# A minibinder against a stramenopile adenylosuccinate synthetase

The starting design is a 73-residue minibinder that lays its third strand alongside a strand of the target, adenylosuccinate synthetase from Stramenopiles. All structures and binding effects here are computed, and none has been measured.

Target sequence: MHFSQVGAEYGTTTGRPRRCGWLDIPQMKYSALINGFTSINLTKIDVLTGIPELKLGKSYKYKGETLSSMPASLEVLSNVEVQYETLPGWTEDISTCKTFDELPENCQRYILRVQELLGIPIRWIGVGPNRNDVIDRGEGWDLSFTSGNE

Starting binder: DNDEVKRAFAELGMEDEYKANGFDDDDDDEREIVDVSVSVEEDDGSVLRVVSVAVRDKNGRRTLWIIFHLVPV

Backbone model:
């Protein structure tokens, strides 16, 4: 079993290279390729409440070219430019939501966009500080929630 | 290796999240932590961390845990 800590460093608002401080889609897709995930537990999204603009690290660009896969070189990885997608945030308290449909529209959009980009169902959504503050979308649900069809 | 994962969470000041997510029950053969990756963004007022954990359950299914952590400072 191997542990790796990619992009985990504290920086300042100035000068230091950062790969991605937001959800890093290329890294998650690489992890999905290796591990074969069947589902996602997206936990503690309530910490995003109140942030007016949310970002997703959508892709990496290196020397003007968008990379098609995770680079093998740590030097390349440390010099990529992260391309962000920006989504509107929400301000509503979500900690008491029990179903996906109760979530604010922008929260739903964020969750569905992450699911779409990763291609993996998000089954559990953590919405608060307590262990029971979890929306469980149910085992075996399908991508109809992501595509609009039942 | 849960010991390596536990140390990573501790270095990030996220030991409470490690326990809250039940990762400290590694004697339980229902789950095995396979990999961890961490992304960090900091600005003048806060540090946003996105931690991902690959978890395998007793049935061999693998789940990606994505954990958001915000440190207001």
């Amino acid at each position: 079993m191997h542990f790796s800590q990619v992009g985990a460093e504290y920086g300042t608002t100035t000068g230091r290279p950062r790969r991605c401080g937001w959800l890093d889609i290329p890294q998650m897709k690489y992890s999905a390729l290796i591990n074969g995930f069947t589902s996602i537990n997206l936990t503690k999204i309530d910490v995003l409440t109140g942030i007016p603009e949310l970002k997703l690290g959508k892709s990496y660009k290196y020397k003007g070219e968008t990379l098609s896969s995770m680079p093998a070189s740590l030097e390349v990885l440390s010099n990529v430019e992260v391309q962000y997608e920006t989504l509107p945030g929400w301000t509503e308290d979500i900690s008491t939501c029990k179903t996906f449909d109760e979530l604010p529209e922008n929260c739903q959009r964020y969750i569905l966009r992450v699911q779409e980009l990763l291609g993996i169902p998000i089954r559990w959504i953590g919405v608060g500080p307590n262990r029971n503050d979890v929306i469980d979308r149910g085992e075996g649900w399908d991508l109809s929630f992501t595509s609009g069809n039942e | 290796d849960n010991d390596e994962v536990k140390r990573a969470f501790a270095e990030l000041g996220m030991e409470d999240e490690y326990k809250a997510n039940g990762f400290d029950d590694d004697d339980d053969d229902e789950r095995e932590i396979v990999d961890v990756s961490v992304s960090v963004e900091e600005d003048d007022g806060s540090v946003l961390r996105v931690v991902s954990v690959a978890v395998r359950d007793k049935n061999g299914r693998r789940t990606l845990w994505i954990i958001f952590h915000l440190v207001p400072v």

Backbone hydrogen bonds pair the binder's third strand with target residues between Thr38 and Thr43. Binder Leu64, Ile66 and Phe68 rest on neighbouring hydrophobic side chains, while the first two strands reach toward target Gly21, Trp22 and Met28. Each mutant is built from and compared with the reference, the best design so far.

## The paired strand and its neighbours

The first mutant changes leucine 64, which lies against target Met28, Phe37 and Ile40, to phenylalanine. The predicted result is impaired binding. The ring also reaches target Ser31, but the binder shifts and its Thr63 loses target Ser39 and Ile40. The extra bulk may disturb the paired strand.

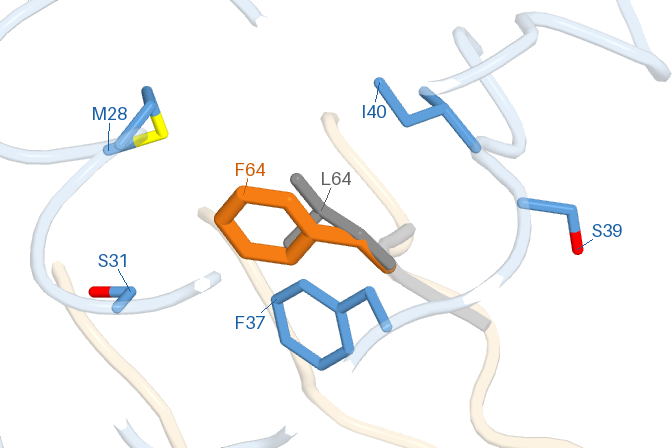
Leucine 64 to phenylalanine near target Met28, Phe37 and Ile40, with the old side chain gray, the new orange and target residues blue. Only one of the repeated predictions is pictured each time, with dashes for its possible hydrogen bonds; the description keeps to bonds found in a majority of the models.

Next come leucine 12 to glycine, serine 39 to tyrosine and valine 50 to leucine. The leucine has no steady target contact, the serine grazes the Gly21 region, and the valine touches Trp22 and Leu23. Against the reference, the modelled hold is looser. Tyr39 meets target Gln27 and Met28, but Leu50 misses Trp22 and binder Leu64 loses Met28. Crowding is plausible, though no substitution is isolated.

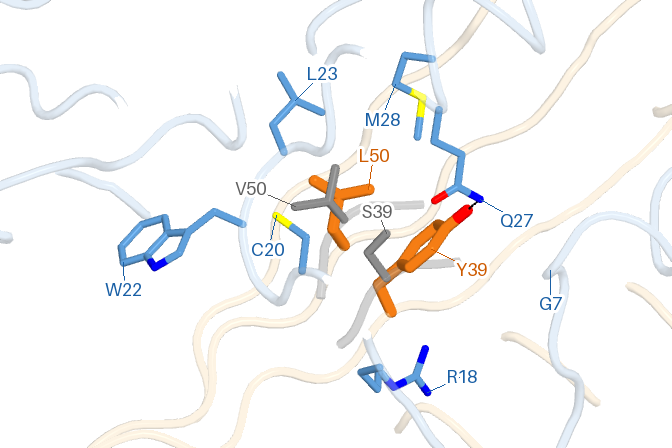
Serine 39 to tyrosine and valine 50 to leucine near target Trp22, Leu23, Gln27 and Met28.

Another mutant combines glutamate 32 to tryptophan, glutamate 41 to arginine and leucine 64 to phenylalanine. Glu32 has no steady partner, Glu41 touches target Gly21, and Leu64 fills its hydrophobic site. This binder is predicted to far outperform the reference and replaces it, carrying all three substitutions forward.

Trp32 only brushes target Asn35, Arg41 has no steady contact, and Phe64 keeps leucine's partners. The binder settles differently, its Glu11 meeting target Tyr10 and its Asp25 forming a salt bridge with target Arg131. That repositioning may explain the gain, which cannot be assigned to one substitution.

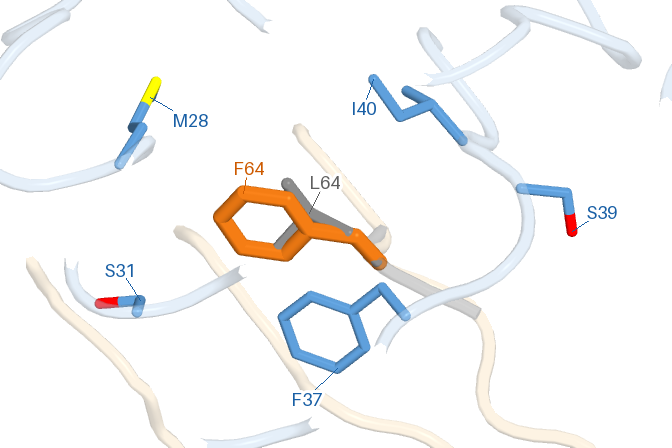
Leucine 64 to phenylalanine beside target Met28, Phe37 and Ile40.

## The first strand and the hydrophobic face

In the reference, binder aspartate 35 forms a salt bridge with target Arg18. Changing it to phenylalanine is expected to impair binding. The ring lies against target Gln27 and Met28, which apparently does not repay the lost charge pairing.

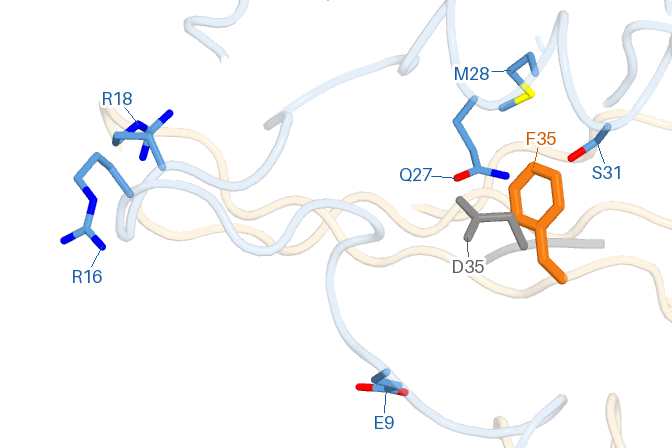
Aspartate 35 to phenylalanine near target Arg18, Gln27 and Met28.

Now arginine 41 goes to isoleucine, arginine 62 to tyrosine and phenylalanine 68 to tryptophan. Arg41 is unengaged, Arg62 hydrogen-bonds to the target's Asn35 backbone, and Phe68 nestles among target Leu42, Ile45, Leu48 and Tyr110. The computed hold is far looser. The binder shifts and Ile41 finds target Gly21 and Trp22, but Tyr62 loses the Asn35 bond, and Trp68 gives up Leu42 and Tyr110. Either loss could matter.

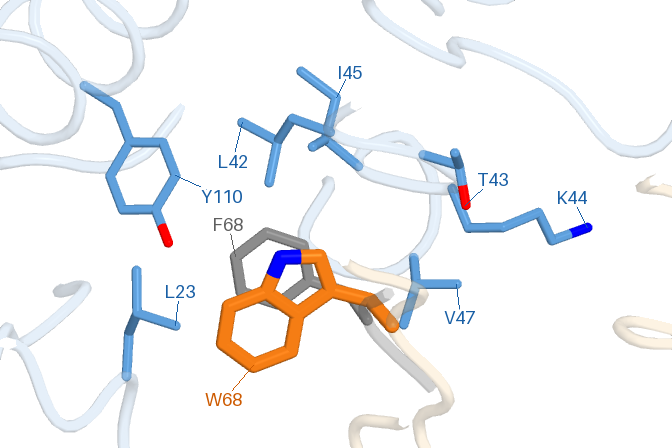
Phenylalanine 68 to tryptophan among target Leu42, Ile45, Val47 and Tyr110.

The next mutant takes lysine 19 to proline, isoleucine 33 to aspartate and phenylalanine 64 to leucine. The first two skim target Arg131 and Tyr10 respectively, and Phe64 touches Met28, Phe37 and Ile40. It is predicted to fall far short of the reference. The binder moves, losing its Arg131 salt bridge, and Leu64 misses Met28. Proline in a helix and a new charge in a strand could both strain the fold, but their effects are not separated.

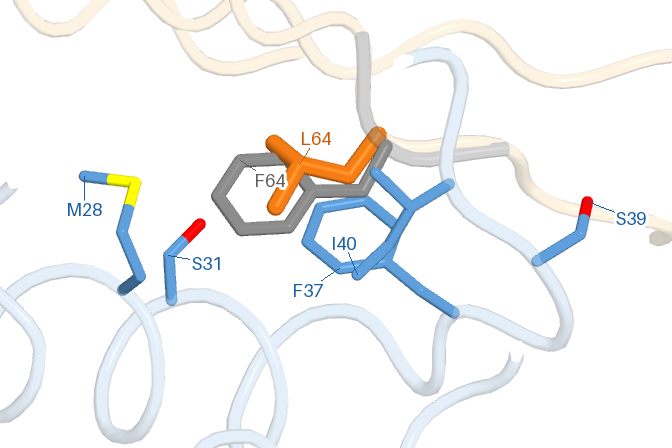
Phenylalanine 64 to leucine beside target Met28, Phe37 and Ile40.

## Around the rim

Binder aspartate 43, a loop residue without steady target contact, is changed to alanine. The prediction is no net effect on binding. Alanine is equally unengaged, so this side chain probably contributes little.

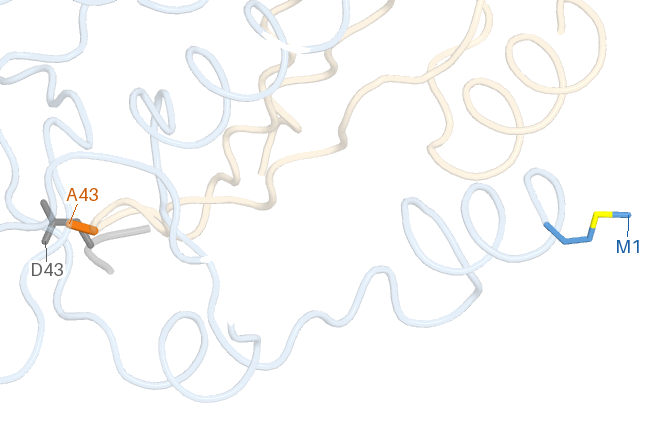
Aspartate 43 to alanine near target Met1.

On the second strand, alanine 54 touches target Phe37. With a change to tyrosine, the modelled hold is looser than the reference's. Tyr54 keeps Phe37 and adds target Asn35, while binder Glu11 loses Tyr10. Space may be limited here, although the contacts give no clear explanation.

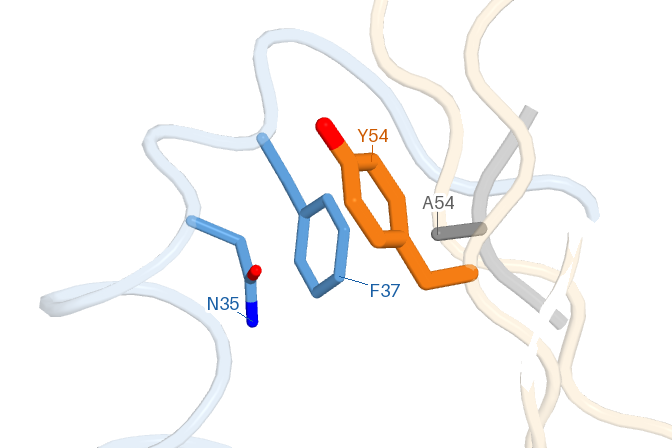
Alanine 54 to tyrosine beside target Asn35 and Phe37.

Binder serine 37 hydrogen-bonds to the backbone of target Trp22. A mutant changing it to arginine roughly matches the reference in predicted binding. Arg37 touches target Gly21 and forms a salt bridge with Asp24, but also approaches the positive Arg19. Gains and costs may cancel.

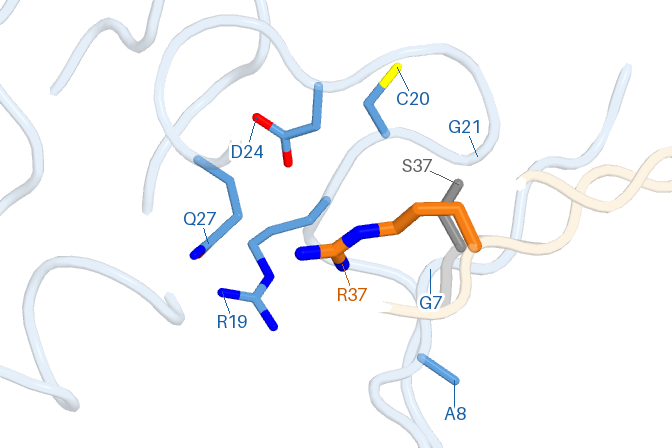
Serine 37 to arginine among target Arg19, Gly21 and Asp24.

Nearby, binder serine 39 rests on target Gly21 and hydrogen-bonds to its backbone. Changing it to isoleucine impairs computed binding. Ile39 touches target Gly21 and Trp22 but cannot make that bond. Together with the earlier tyrosine mutant, this suggests a site suited to a small polar side chain.

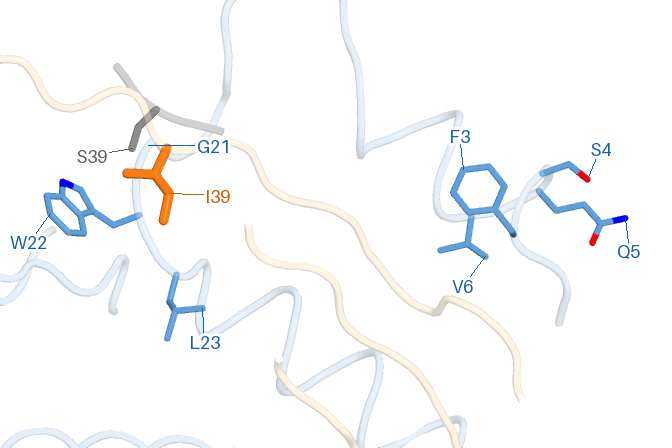
Serine 39 to isoleucine beside target Gly21 and Trp22.

Binder arginine 41, without a steady partner, is changed to lysine. The expected hold is neither firmer nor looser. Lys41 reaches target Met1 and Phe3, and the two long, positive side chains seem interchangeable here.

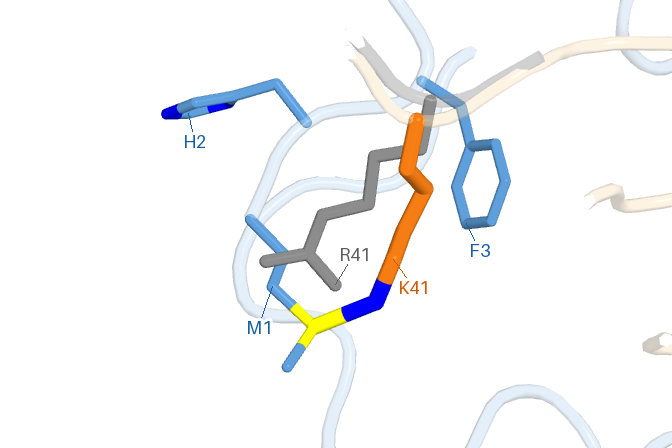
Arginine 41 to lysine near target Met1, His2 and Phe3.

## Across the sheet

One mutant combines alanine 8 to methionine, serine 52 to tryptophan and phenylalanine 64 to histidine. Ala8 touches target Tyr10, Ser52 grazes Met28, and Phe64 occupies the hydrophobic site. It is predicted to bind far less well than the reference. Met8 keeps Tyr10 and Trp52 spreads over target Gln27, Met28 and Ser31, but His64 loses its hydrophobic partners. The binder shifts, breaking the backbone pairing between its Arg62 and target Thr38. Added bulk and polarity may share the blame.

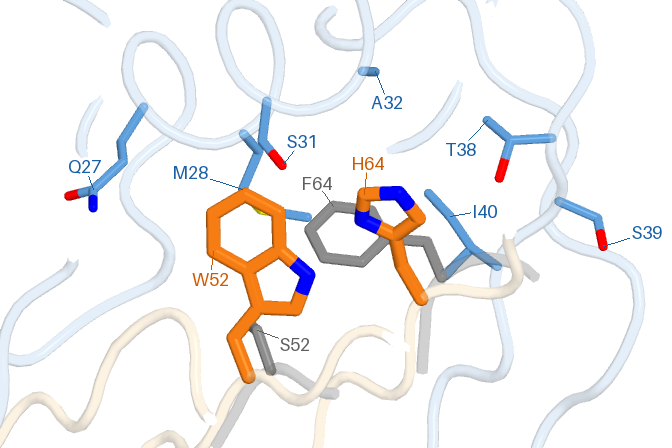
Phenylalanine 64 to histidine and serine 52 to tryptophan near target Met28, Ser31 and Ile40.

Next, serine 37 goes to tryptophan, aspartate 43 to methionine and isoleucine 66 to asparagine. Ser37 bonds to target Trp22, Asp43 is free, and Ile66 lies against target Met28, Ile40 and Leu42. Predicted binding is severely impaired, and no reliable placement emerges. Burying polar asparagine among hydrophobic residues is a plausible cause, though the other substitutions may contribute.

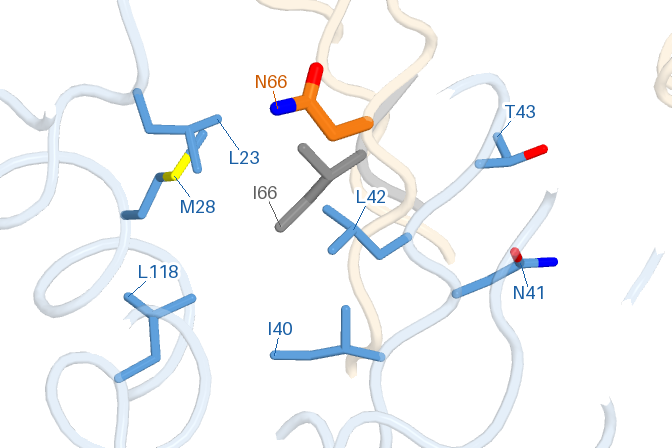
Isoleucine 66 to asparagine, laid onto the reference's pose, near target Met28, Ile40 and Leu42.

Another combination is leucine 48 to histidine, alanine 54 to proline and arginine 62 to histidine. The leucine touches target Trp22 and Leu48, the other two touch Phe37, and the arginine also bonds to the Asn35 backbone. The computed hold is far looser, with the binder's position uncertain. Proline may disrupt the second strand, and the histidines may replace those contacts poorly.

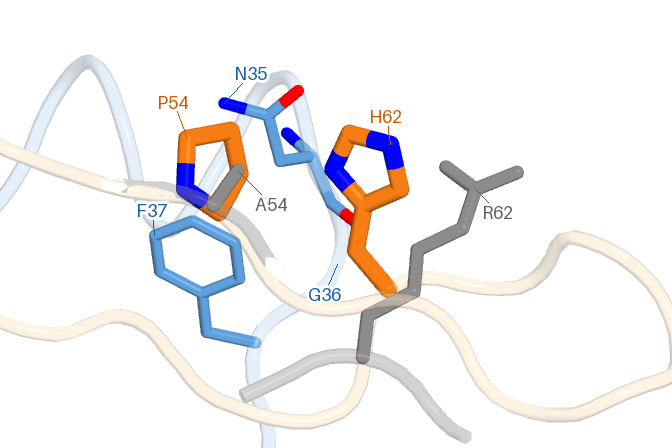
Arginine 62 to histidine and alanine 54 to proline near target Asn35, Gly36 and Phe37.

Phenylalanine 68, enclosed by target Leu23, Leu42, Ile45, Leu48 and Tyr110, is changed to glutamate. This mutant is predicted to perform far below the reference and has no dependable docking position. The pocket probably cannot accommodate a buried charge in place of the ring.

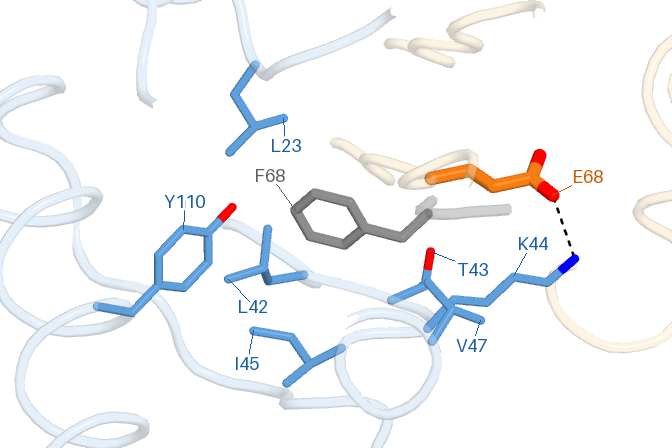
Phenylalanine 68 to glutamate among target Leu23, Leu42, Ile45 and Tyr110.

## Either side of target Met28

Binder aspartate 35, paired with target Arg18, is changed to glutamate. No net effect on binding is predicted. Glu35 keeps the salt bridge and touches target Gln27, while nearing the negative Asp24. Charge appears to matter more than length.

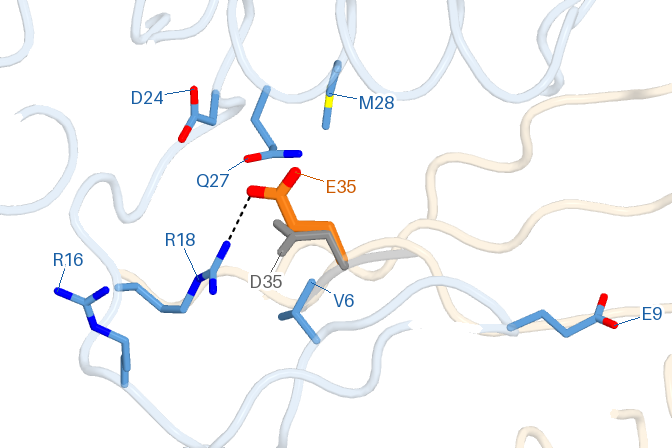
Aspartate 35 to glutamate near target Arg18, Asp24 and Gln27.

Phenylalanine 64, against target Met28, Phe37 and Ile40, is changed to leucine on its own. The modelled hold is firmer, and this mutant becomes the reference. Leu64 keeps the same partners, while binder Asp35 gains contact with target Gln27 and Met28. Leucine probably fits more comfortably, as the first mutant suggested. The earlier gain therefore likely owed more to the substitutions at 32 and 41, and the loss in the triple mutant containing Leu64 to those at 19 and 33.

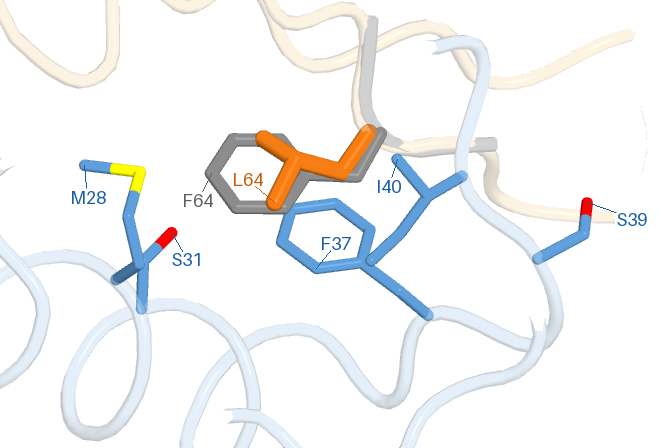
Phenylalanine 64 to leucine among target Met28, Phe37 and Ile40.

## The whole interface

The best design overall differs from the start only by glutamate 32 to tryptophan and glutamate 41 to arginine. It is predicted to bind far better, with a confidently modelled interface. Arg41 now touches target Phe3, but Trp32 has no steady contact, so direct contacts explain little of the gain.

Final binder: DNDEVKRAFAELGMEDEYKANGFDDDDDDERWIVDVSVSVREDDGSVLRVVSVAVRDKNGRRTLWIIFHLVPV

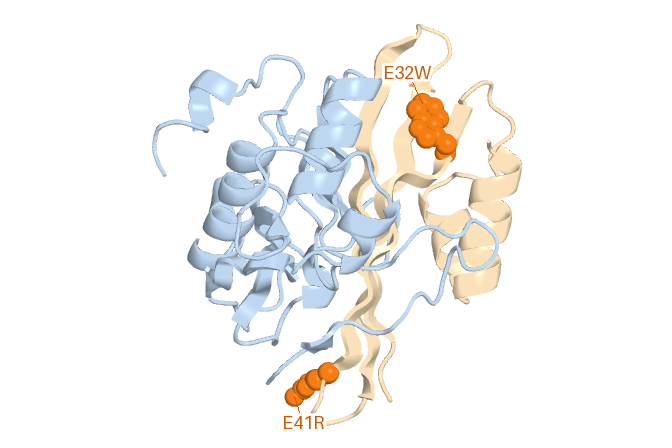
The final complex, with the target pale blue, the binder pale orange and side chains that differ from the start as orange spheres.

The predictions favor a binder strand paired with target Thr38 to Thr43 and carrying well-fitted hydrophobic side chains. Binder position 64 suits leucine against target Met28, Phe37 and Ile40, and position 68 suits phenylalanine in the pocket around Leu42, Ile45 and Tyr110. Isoleucine at 66 and arginine at 62 look worth keeping, though both were changed only in combinations.

Around this core, the models favor serine at binder position 39, alanine at 54 and an acidic residue at 35, and they retain tryptophan at 32 alongside arginine at 41. Positions 37, 41 and 43 tolerate some variation. The predictions argue against charged or polar groups in the hydrophobic sites, extra bulk at 39, 54 or 64 and, more tentatively, proline within helices or strands.